User: The target is the Secretion system C-terminal sorting domain-containing protein from Flavobacteriaceae.

Target sequence: MKKIYILFLMTFCLLVSAQEKVVNLPMQNSNIPQIADFKLYPNPVADRTVYITTKENKAKDIVVYNIFGEVVLKQRLIAKQLNISKLIPGMYLMQVTENKKTVTRKLVVK

Starting minibinder: EDIIEIFLKMLLNGSDDDDGDDADMSKEEKIKYLEKAIKEAENNPEKKPYLPKIKKALEKVKSS

Structure prediction before any mutation:
Amino acid sequence: MKKIYILFLMTFCLLVSAQEKVVNLPMQNSNIPQIADFKLYPNPVADRTVYITTKENKAKDIVVYNIFGEVVLKQRLIAKQLNISKLIPGMYLMQVTENKKTVTRKLVVK
Amino acid sequence: EDIIEIFLKMLLNGSDDDDGDDADMSKEEKIKYLEKAIKEAENNPEKKPYLPKIKKALEKVKSS
Repeated sequence: MKKIYILFLMTFCLLVSAQEKVVNLPMQNSNIPQIADFKLYPNPVADRTVYITTKENKAKDIVVYNIFGEVVLKQRLIAKQLNISKLIPGMYLMQVTENKKTVTRKLVVK
Repeated sequence: EDIIEIFLKMLLNGSDDDDGDDADMSKEEKIKYLEKAIKEAENNPEKKPYLPKIKKALEKVKSS
């Protein structure tokens, strides 16, 4: 009786220890390809201008959000220079879309 | 979708895995920034729903 109970208990433990379920990233569904050679500089930026370059160097749609998700800058950029003089010091999220590919980057304005 | 969640994750996780040329904020800078955001949200009814998340992020920064 005791030996059969111990054997059953050990078998049950083996089944439980095989279930280390870490709930991964519930919803990071980024099938969006990365933009090759994406560069955003300077970052942090203390001046009025940031530079955005990519391998393709095509026209880009720029959207900058504050912490509340408000759009504080929205611009189609053909050049490399983006004027950010209307951004007050702080942290922002920049989304850049080029040729249907989108990246998100942190922008720190000093 | 949920920009504030992404924003707060990037603020809290700063240079964890990507130190070097990333834009980093010091702990003190993060605290001041979040406190400023709390004051703005308290003064704007449209932003008040964000207060719990911002306050939680501030506590995480202070305890790190």

Reply: Every structure and effect on binding described here is computed rather than measured.

User: With F7L + D22I + K47E, is the starting binder predicted to bind the same?

Reply: No, predicted binding falls sharply, so the starting design stays. The binder's Lys47 forms a salt bridge with the target's Glu70, whereas Glu47 puts like charges together, a plausible cost. In the first helix, Leu7 loses Phe7's contacts with the target's Asn66 and Met91. Ile22 gains packing against the target's Asn43.

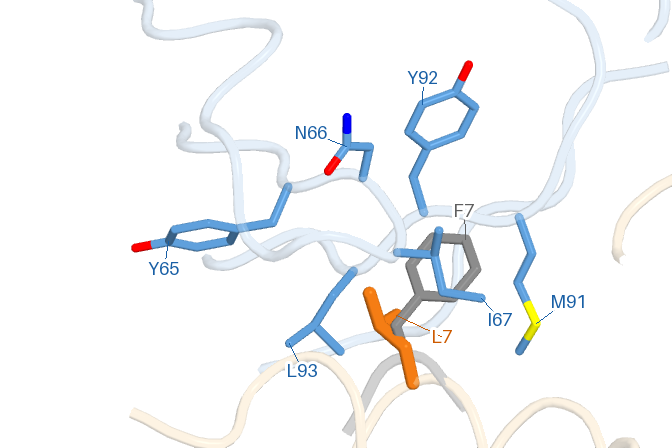
F7L near the target's Ile67, Met91 and Leu93, with the old side chain gray, the new one orange and target residues blue. Each close-up shows one of several predicted models, with close polar atoms joined by dashes; the text counts only contacts that most of the models share.

User: Is I4R + L11R + E29R expected to bind better or worse?

Reply: Far worse, with no reliable bound structure. Arginine replaces the binder's Leu11, which rests on the target's Met91, and Glu29, which pairs with the target's Lys110. Charge on a nonpolar patch and repulsion from lysine could both contribute.

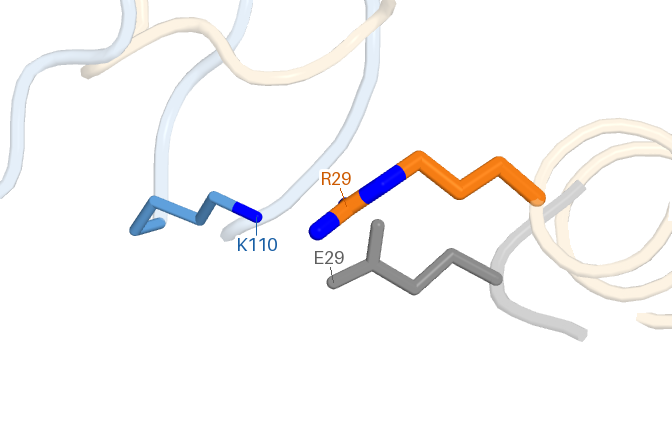
E29R and the target's Lys110, overlaid on the earlier pose.

User: Would L34F + E40R + K47I lose grip on the target?

Reply: Yes, its predicted grip loosens greatly, and its placement is uncertain. The binder's Glu40 and Lys47 both lie against the target's Phe68. Arg40 might suit the target's nearby Glu70, but Ile47 cannot keep the salt bridge to it.

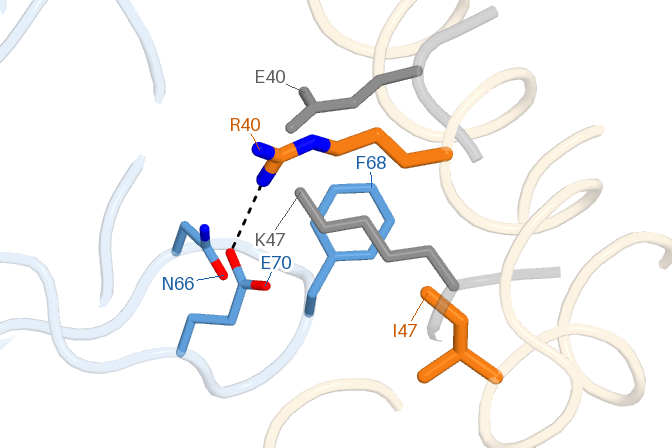
E40R + K47I beside the target's Phe68 and Glu70.

User: Does D22E + Y33W + E40K + A41K hold the target more firmly?

Reply: No, far less firmly in the prediction, which finds no dependable pose. The binder's Tyr33 covers the target's Ile67, Gly90 and Met91 and hydrogen-bonds to that methionine's backbone. Tryptophan lacks its hydroxyl, and Lys41 may crowd the target's Phe68 where alanine fits.

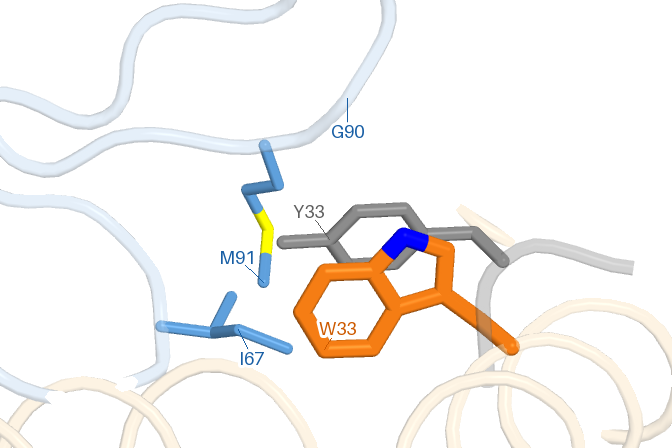
Y33W beside the target's Ile67, Gly90 and Met91.

User: With I4F + F7L + N44D, does binding stay the same?

Reply: Yes, predicted binding is about level, and the starting design stays. Phe4 lies against the target's Ile67, which Ile4 only grazes, while Leu7 keeps Phe7's contacts except the target's Asn66. The binder's Ala37 loses Ile67, and Asp44 has no lasting partner. Gains and losses may cancel.

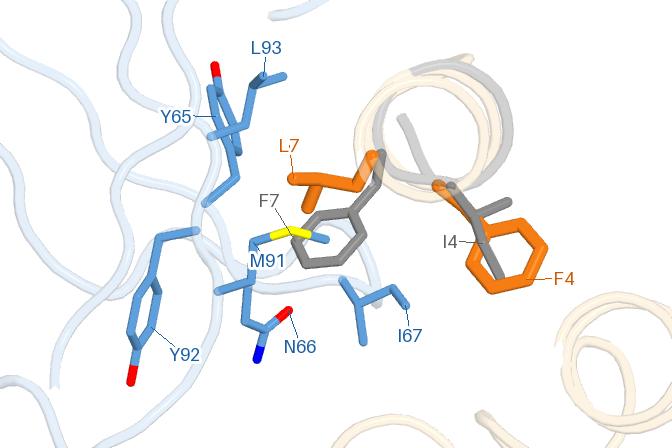
F7L + I4F near the target's Ile67 and Leu93, with the old binder overlaid on the new pose.

User: Is F7L + K32E + K48R + I54L a better or worse one to order?

Reply: Neither; it is predicted to bind about the same, so nothing carries forward. Leu7 again sits on the target's Ile67, Met91, Tyr92 and Leu93, suggesting that this patch needs no aromatic ring here. Leu54 keeps the target's Phe68 but loses Ile67, and binder positions 32 and 48 make no steady contact.

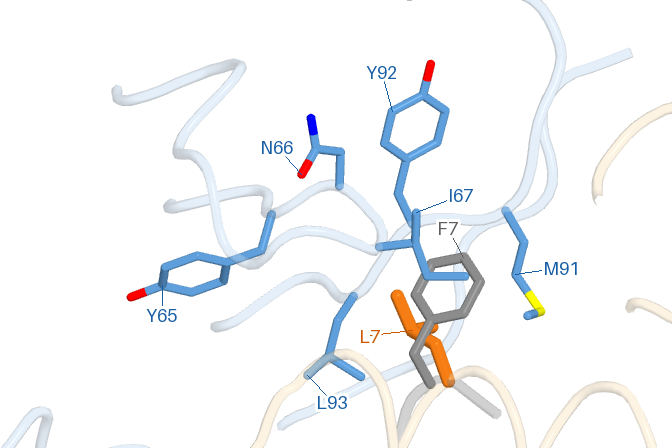
F7L among the target's Ile67, Met91, Tyr92 and Leu93.

User: Would I4F + F7L + D24S + A37N loosen the grip?

Reply: No, the modelled grip tightens, making this the best design so far. Phe4 and Leu7 pack as before. In the second helix, Asn37 meets the target's Phe68, where Ala37 meets Ile67, and the loop's Ser24 grazes the target's Pro44 and Lys110. Since I4F + F7L is neutral alongside N44D, D24S or A37N may supply the gain.

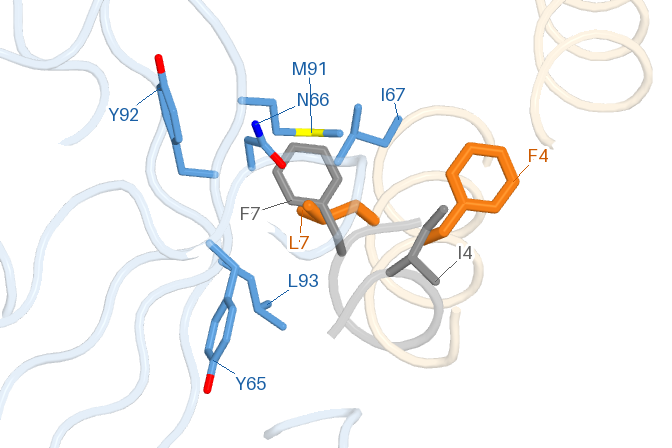
F7L + I4F by the target's Ile67, Met91 and Leu93.

User: Does adding I6T + L7I + D22Y + A23N give a firmer hold?

Reply: No, the predicted hold is much weaker, and the binder shifts. Thr6 loses the target's Leu93, Ile7 loses Met91 and Tyr92, and the binder's Ile3 leaves Tyr65, Gly69 and Leu93. Branching close to the backbone at positions 6 and 7 may unseat the helix, though the loop mutations could also matter.

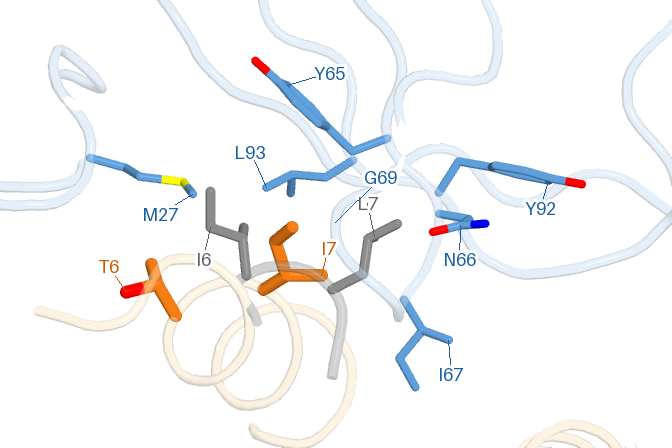
L7I + I6T near the target's Met27, Ile67 and Leu93.

User: If E40M + A41H + I54Q is the only difference, is binding unchanged?

Reply: No, computed binding drops steeply, with no trustworthy pose. All three original binder residues touch the target's Phe68. Histidine needs more room than alanine, and glutamine is more polar than isoleucine, so the ring may lose its snug surroundings.

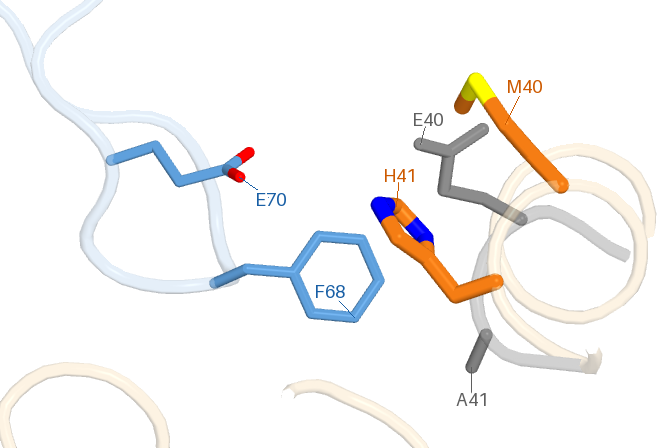
A41H + E40M near the target's Phe68 and Glu70, overlaid on the earlier pose.

User: Does D2E + F4H + D19L bind better or worse than the best design so far?

Reply: Worse, by prediction. His4 trades Phe4's packing on the target's Ile67 for a hydrogen bond to its backbone, perhaps a poor exchange beside a nonpolar side chain. Glu2 has no steady partner, and Leu19 only brushes the target's Arg105.

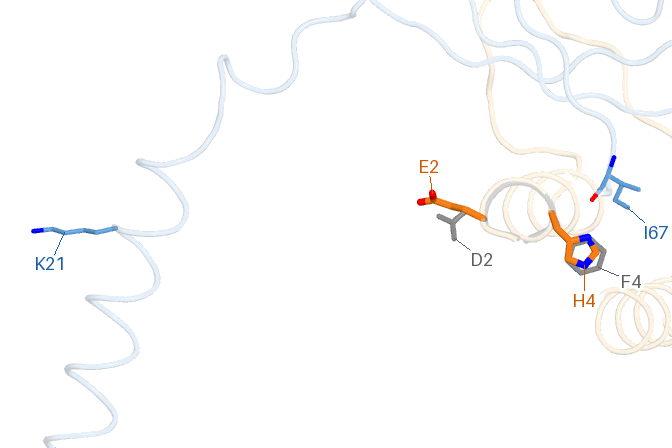
F4H + D2E with the target's Lys21 and Ile67.

User: Would S24Y + Y33W + N37Y + I54R lose grip?

Reply: Yes, a large loss is predicted, and the pose is unresolved. Every side chain grows. Trp33 again displaces the tyrosine bonded to the target's Met91, while Tyr37 and Arg54 may overfill the space around the target's Phe68.

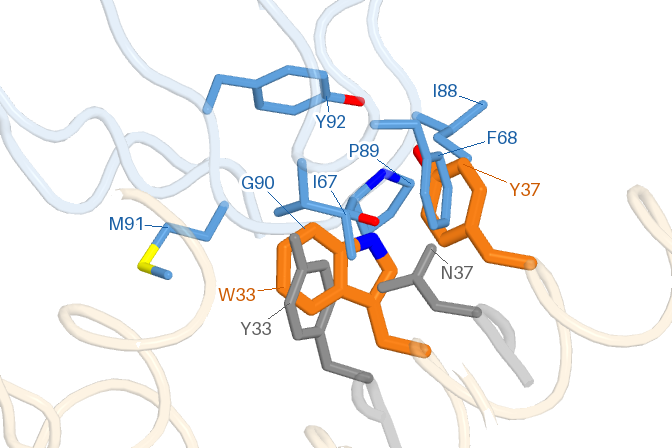
Y33W + N37Y near the target's Ile67, Phe68 and Met91.

User: Does E1Q + D16K + K55R leave the target more firmly bound?

Reply: Yes, more firmly in the model, and it becomes the best design so far. None of these binder positions steadily touches the target, before or after. Elsewhere, the binder's Ser24 settles onto the target's Pro44 and Met10 loses the target's Leu93. The binder is less negative, but the contacts do not explain the gain.

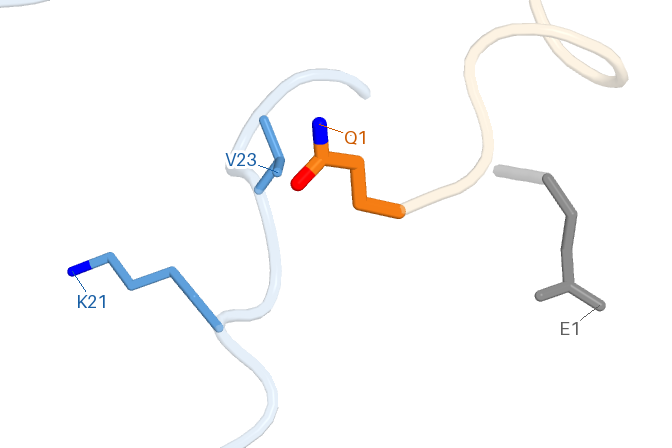
E1Q and the target's Lys21 and Val23, with the old binder overlaid on the new pose.

User: With S24Y + Y33M + K36R added, does binding stay the same?

Reply: No, it is expected to decrease. Met33 keeps the target's Gly90 and Met91 but loses Ile67 and the hydrogen bond. Tyr24 gives up Ser24's packing on the target's Pro44 and its backbone bond to Lys110. These losses seem to outweigh Arg36's new hydrogen bond to the backbone of the target's Pro89.

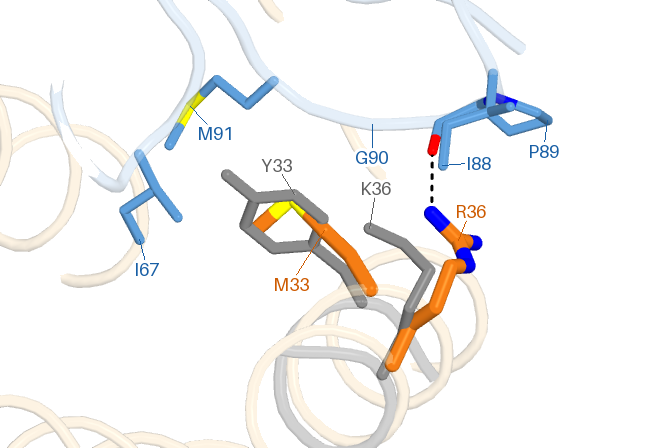
Y33M + K36R near the target's Ile88, Pro89 and Met91.

User: Is L7I + D17A + K47P better or worse?

Reply: Its predicted binding is far worse. Ile7 keeps Leu7's partners, and Ala17 makes no steady contact. Pro47 still touches the target's Phe68 but loses the salt bridge to Glu70 and may distort the third helix, making it a likely suspect.

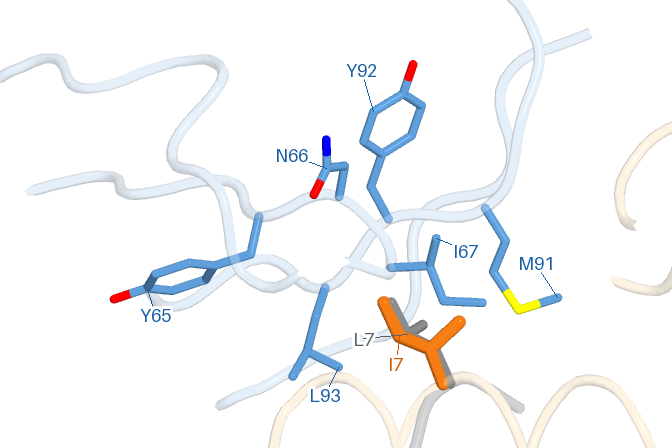
L7I among the target's Ile67, Met91, Tyr92 and Leu93.

User: Would Q1F + I3K + L7H + Y50Q loosen the grip?

Reply: Yes, the predicted grip is far looser, and the binder moves. Lys3 loses Ile3's packing on the target's Tyr65, Gly69 and Leu93. His7 leaves the target's Met91 and Tyr92 and bonds to the backbone of Asn66, Ile67 and Gly69. Gln50 still touches the target's Phe68 and bonds to its backbone. Hydrogen bonds apparently cannot replace the lost nonpolar cover.

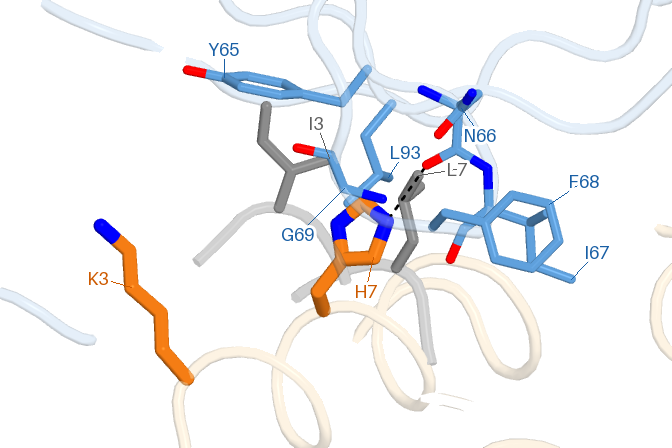
L7H + I3K near the target's Tyr65, Ile67 and Leu93, with the old binder overlaid on the new pose.

User: Does Y33L + E40M + Y50E hold the target more firmly?

Reply: No, the prediction is far weaker and gives no clear binding position. Leu33 cannot make Tyr33's side-chain hydrogen bond to the target's Met91. Glu50 replaces a ring lying against the target's Phe68 with a charge, and Met40 alters another of that ring's neighbors. Any could contribute.

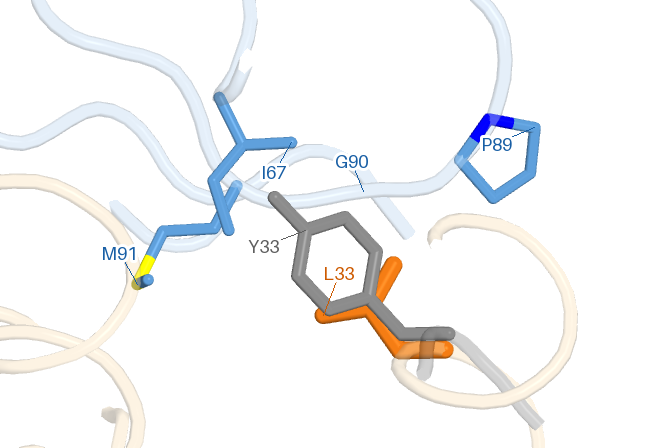
Y33L by the target's Ile67, Gly90 and Met91, overlaid on the earlier pose.

User: With D2S + M10W + K36R, does binding remain the same?

Reply: No, predicted binding increases, giving a new best design so far. The binder's Met10 rests only on the target's Lys106, whereas Trp10 spans Leu93, Arg105 and Lys106. Its broad ring plausibly suits leucine and the long carbon stems of those basic residues. Arg36 keeps the target's Ile88 and again bonds to the backbone of Pro89, while Ser2 has no steady partner. No mutant isolates these effects.

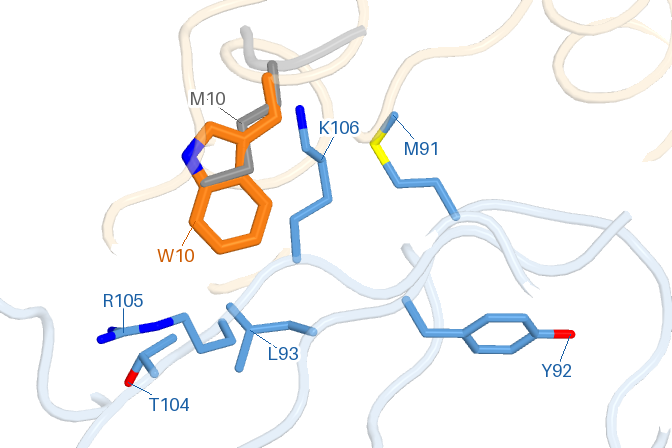
M10W beside the target's Leu93, Arg105 and Lys106.

User: Does L7N + D18S + K47I bind better or worse?

Reply: Much worse, according to the prediction. Asn7 keeps the target's Ile67 and bonds to the backbone of Asn66, but abandons Met91, Tyr92 and Leu93. Ile47 forfeits the salt bridge with the target's Glu70. Both probably matter more than Ser18 losing a faint touch on the target's Gln28.

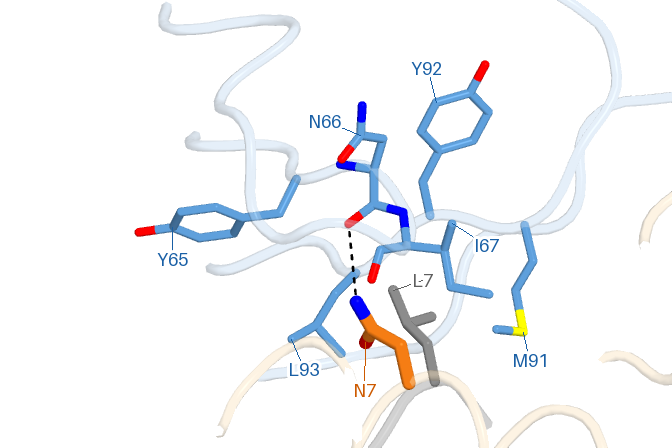
L7N near the target's Asn66, Ile67 and Leu93.

User: Which design is best overall, and what does this target want?

Reply: The best combines I4F + F7L + D24S + A37N, then E1Q + D16K + K55R, then D2S + M10W + K36R. It is predicted to bind far better than the start, with a confidently modelled interface.

Final sequence: QSIFEILLKWLLNGSKDDDGDDASMSKEEKIKYLERNIKEAENNPEKKPYLPKIRKALEKVKSS

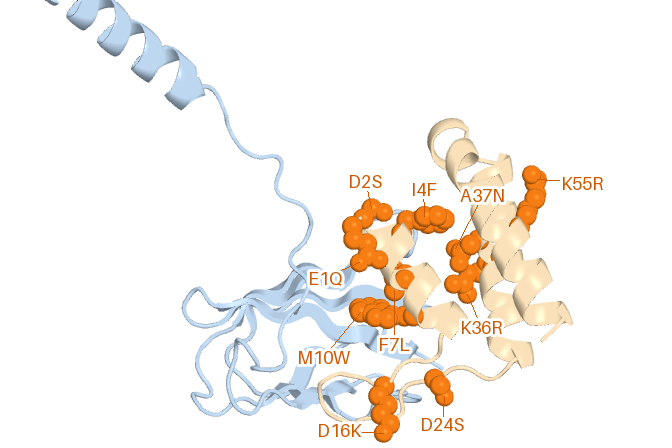
The final complex, with the target pale blue, the binder pale orange and side chains that differ from the start as orange spheres.

The predictions favor nonpolar binder residues at positions 3, 4, 6, 7, 10 and 11, covering the target's Tyr65, Ile67 and Met91 to Leu93. Leucine or phenylalanine suits position 7, and tryptophan at 10 extends the cover to the target's Arg105 and Lys106.

They also favor the binder's Tyr33 and Arg36, bonded to the backbone of the target's Met91 and Pro89, and Lys47, paired with the target's Glu70. The binder's Asn37, Glu40, Ala41, Lys47, Tyr50 and Ile54 surround the target's Phe68.

They disfavor polar residues on the first helix's contact face, isoleucine at 7, bulk at 24 or 41, and replacing the binder's Tyr33, Glu40 or Lys47. Because the mutations come in groups, each preference remains an inference.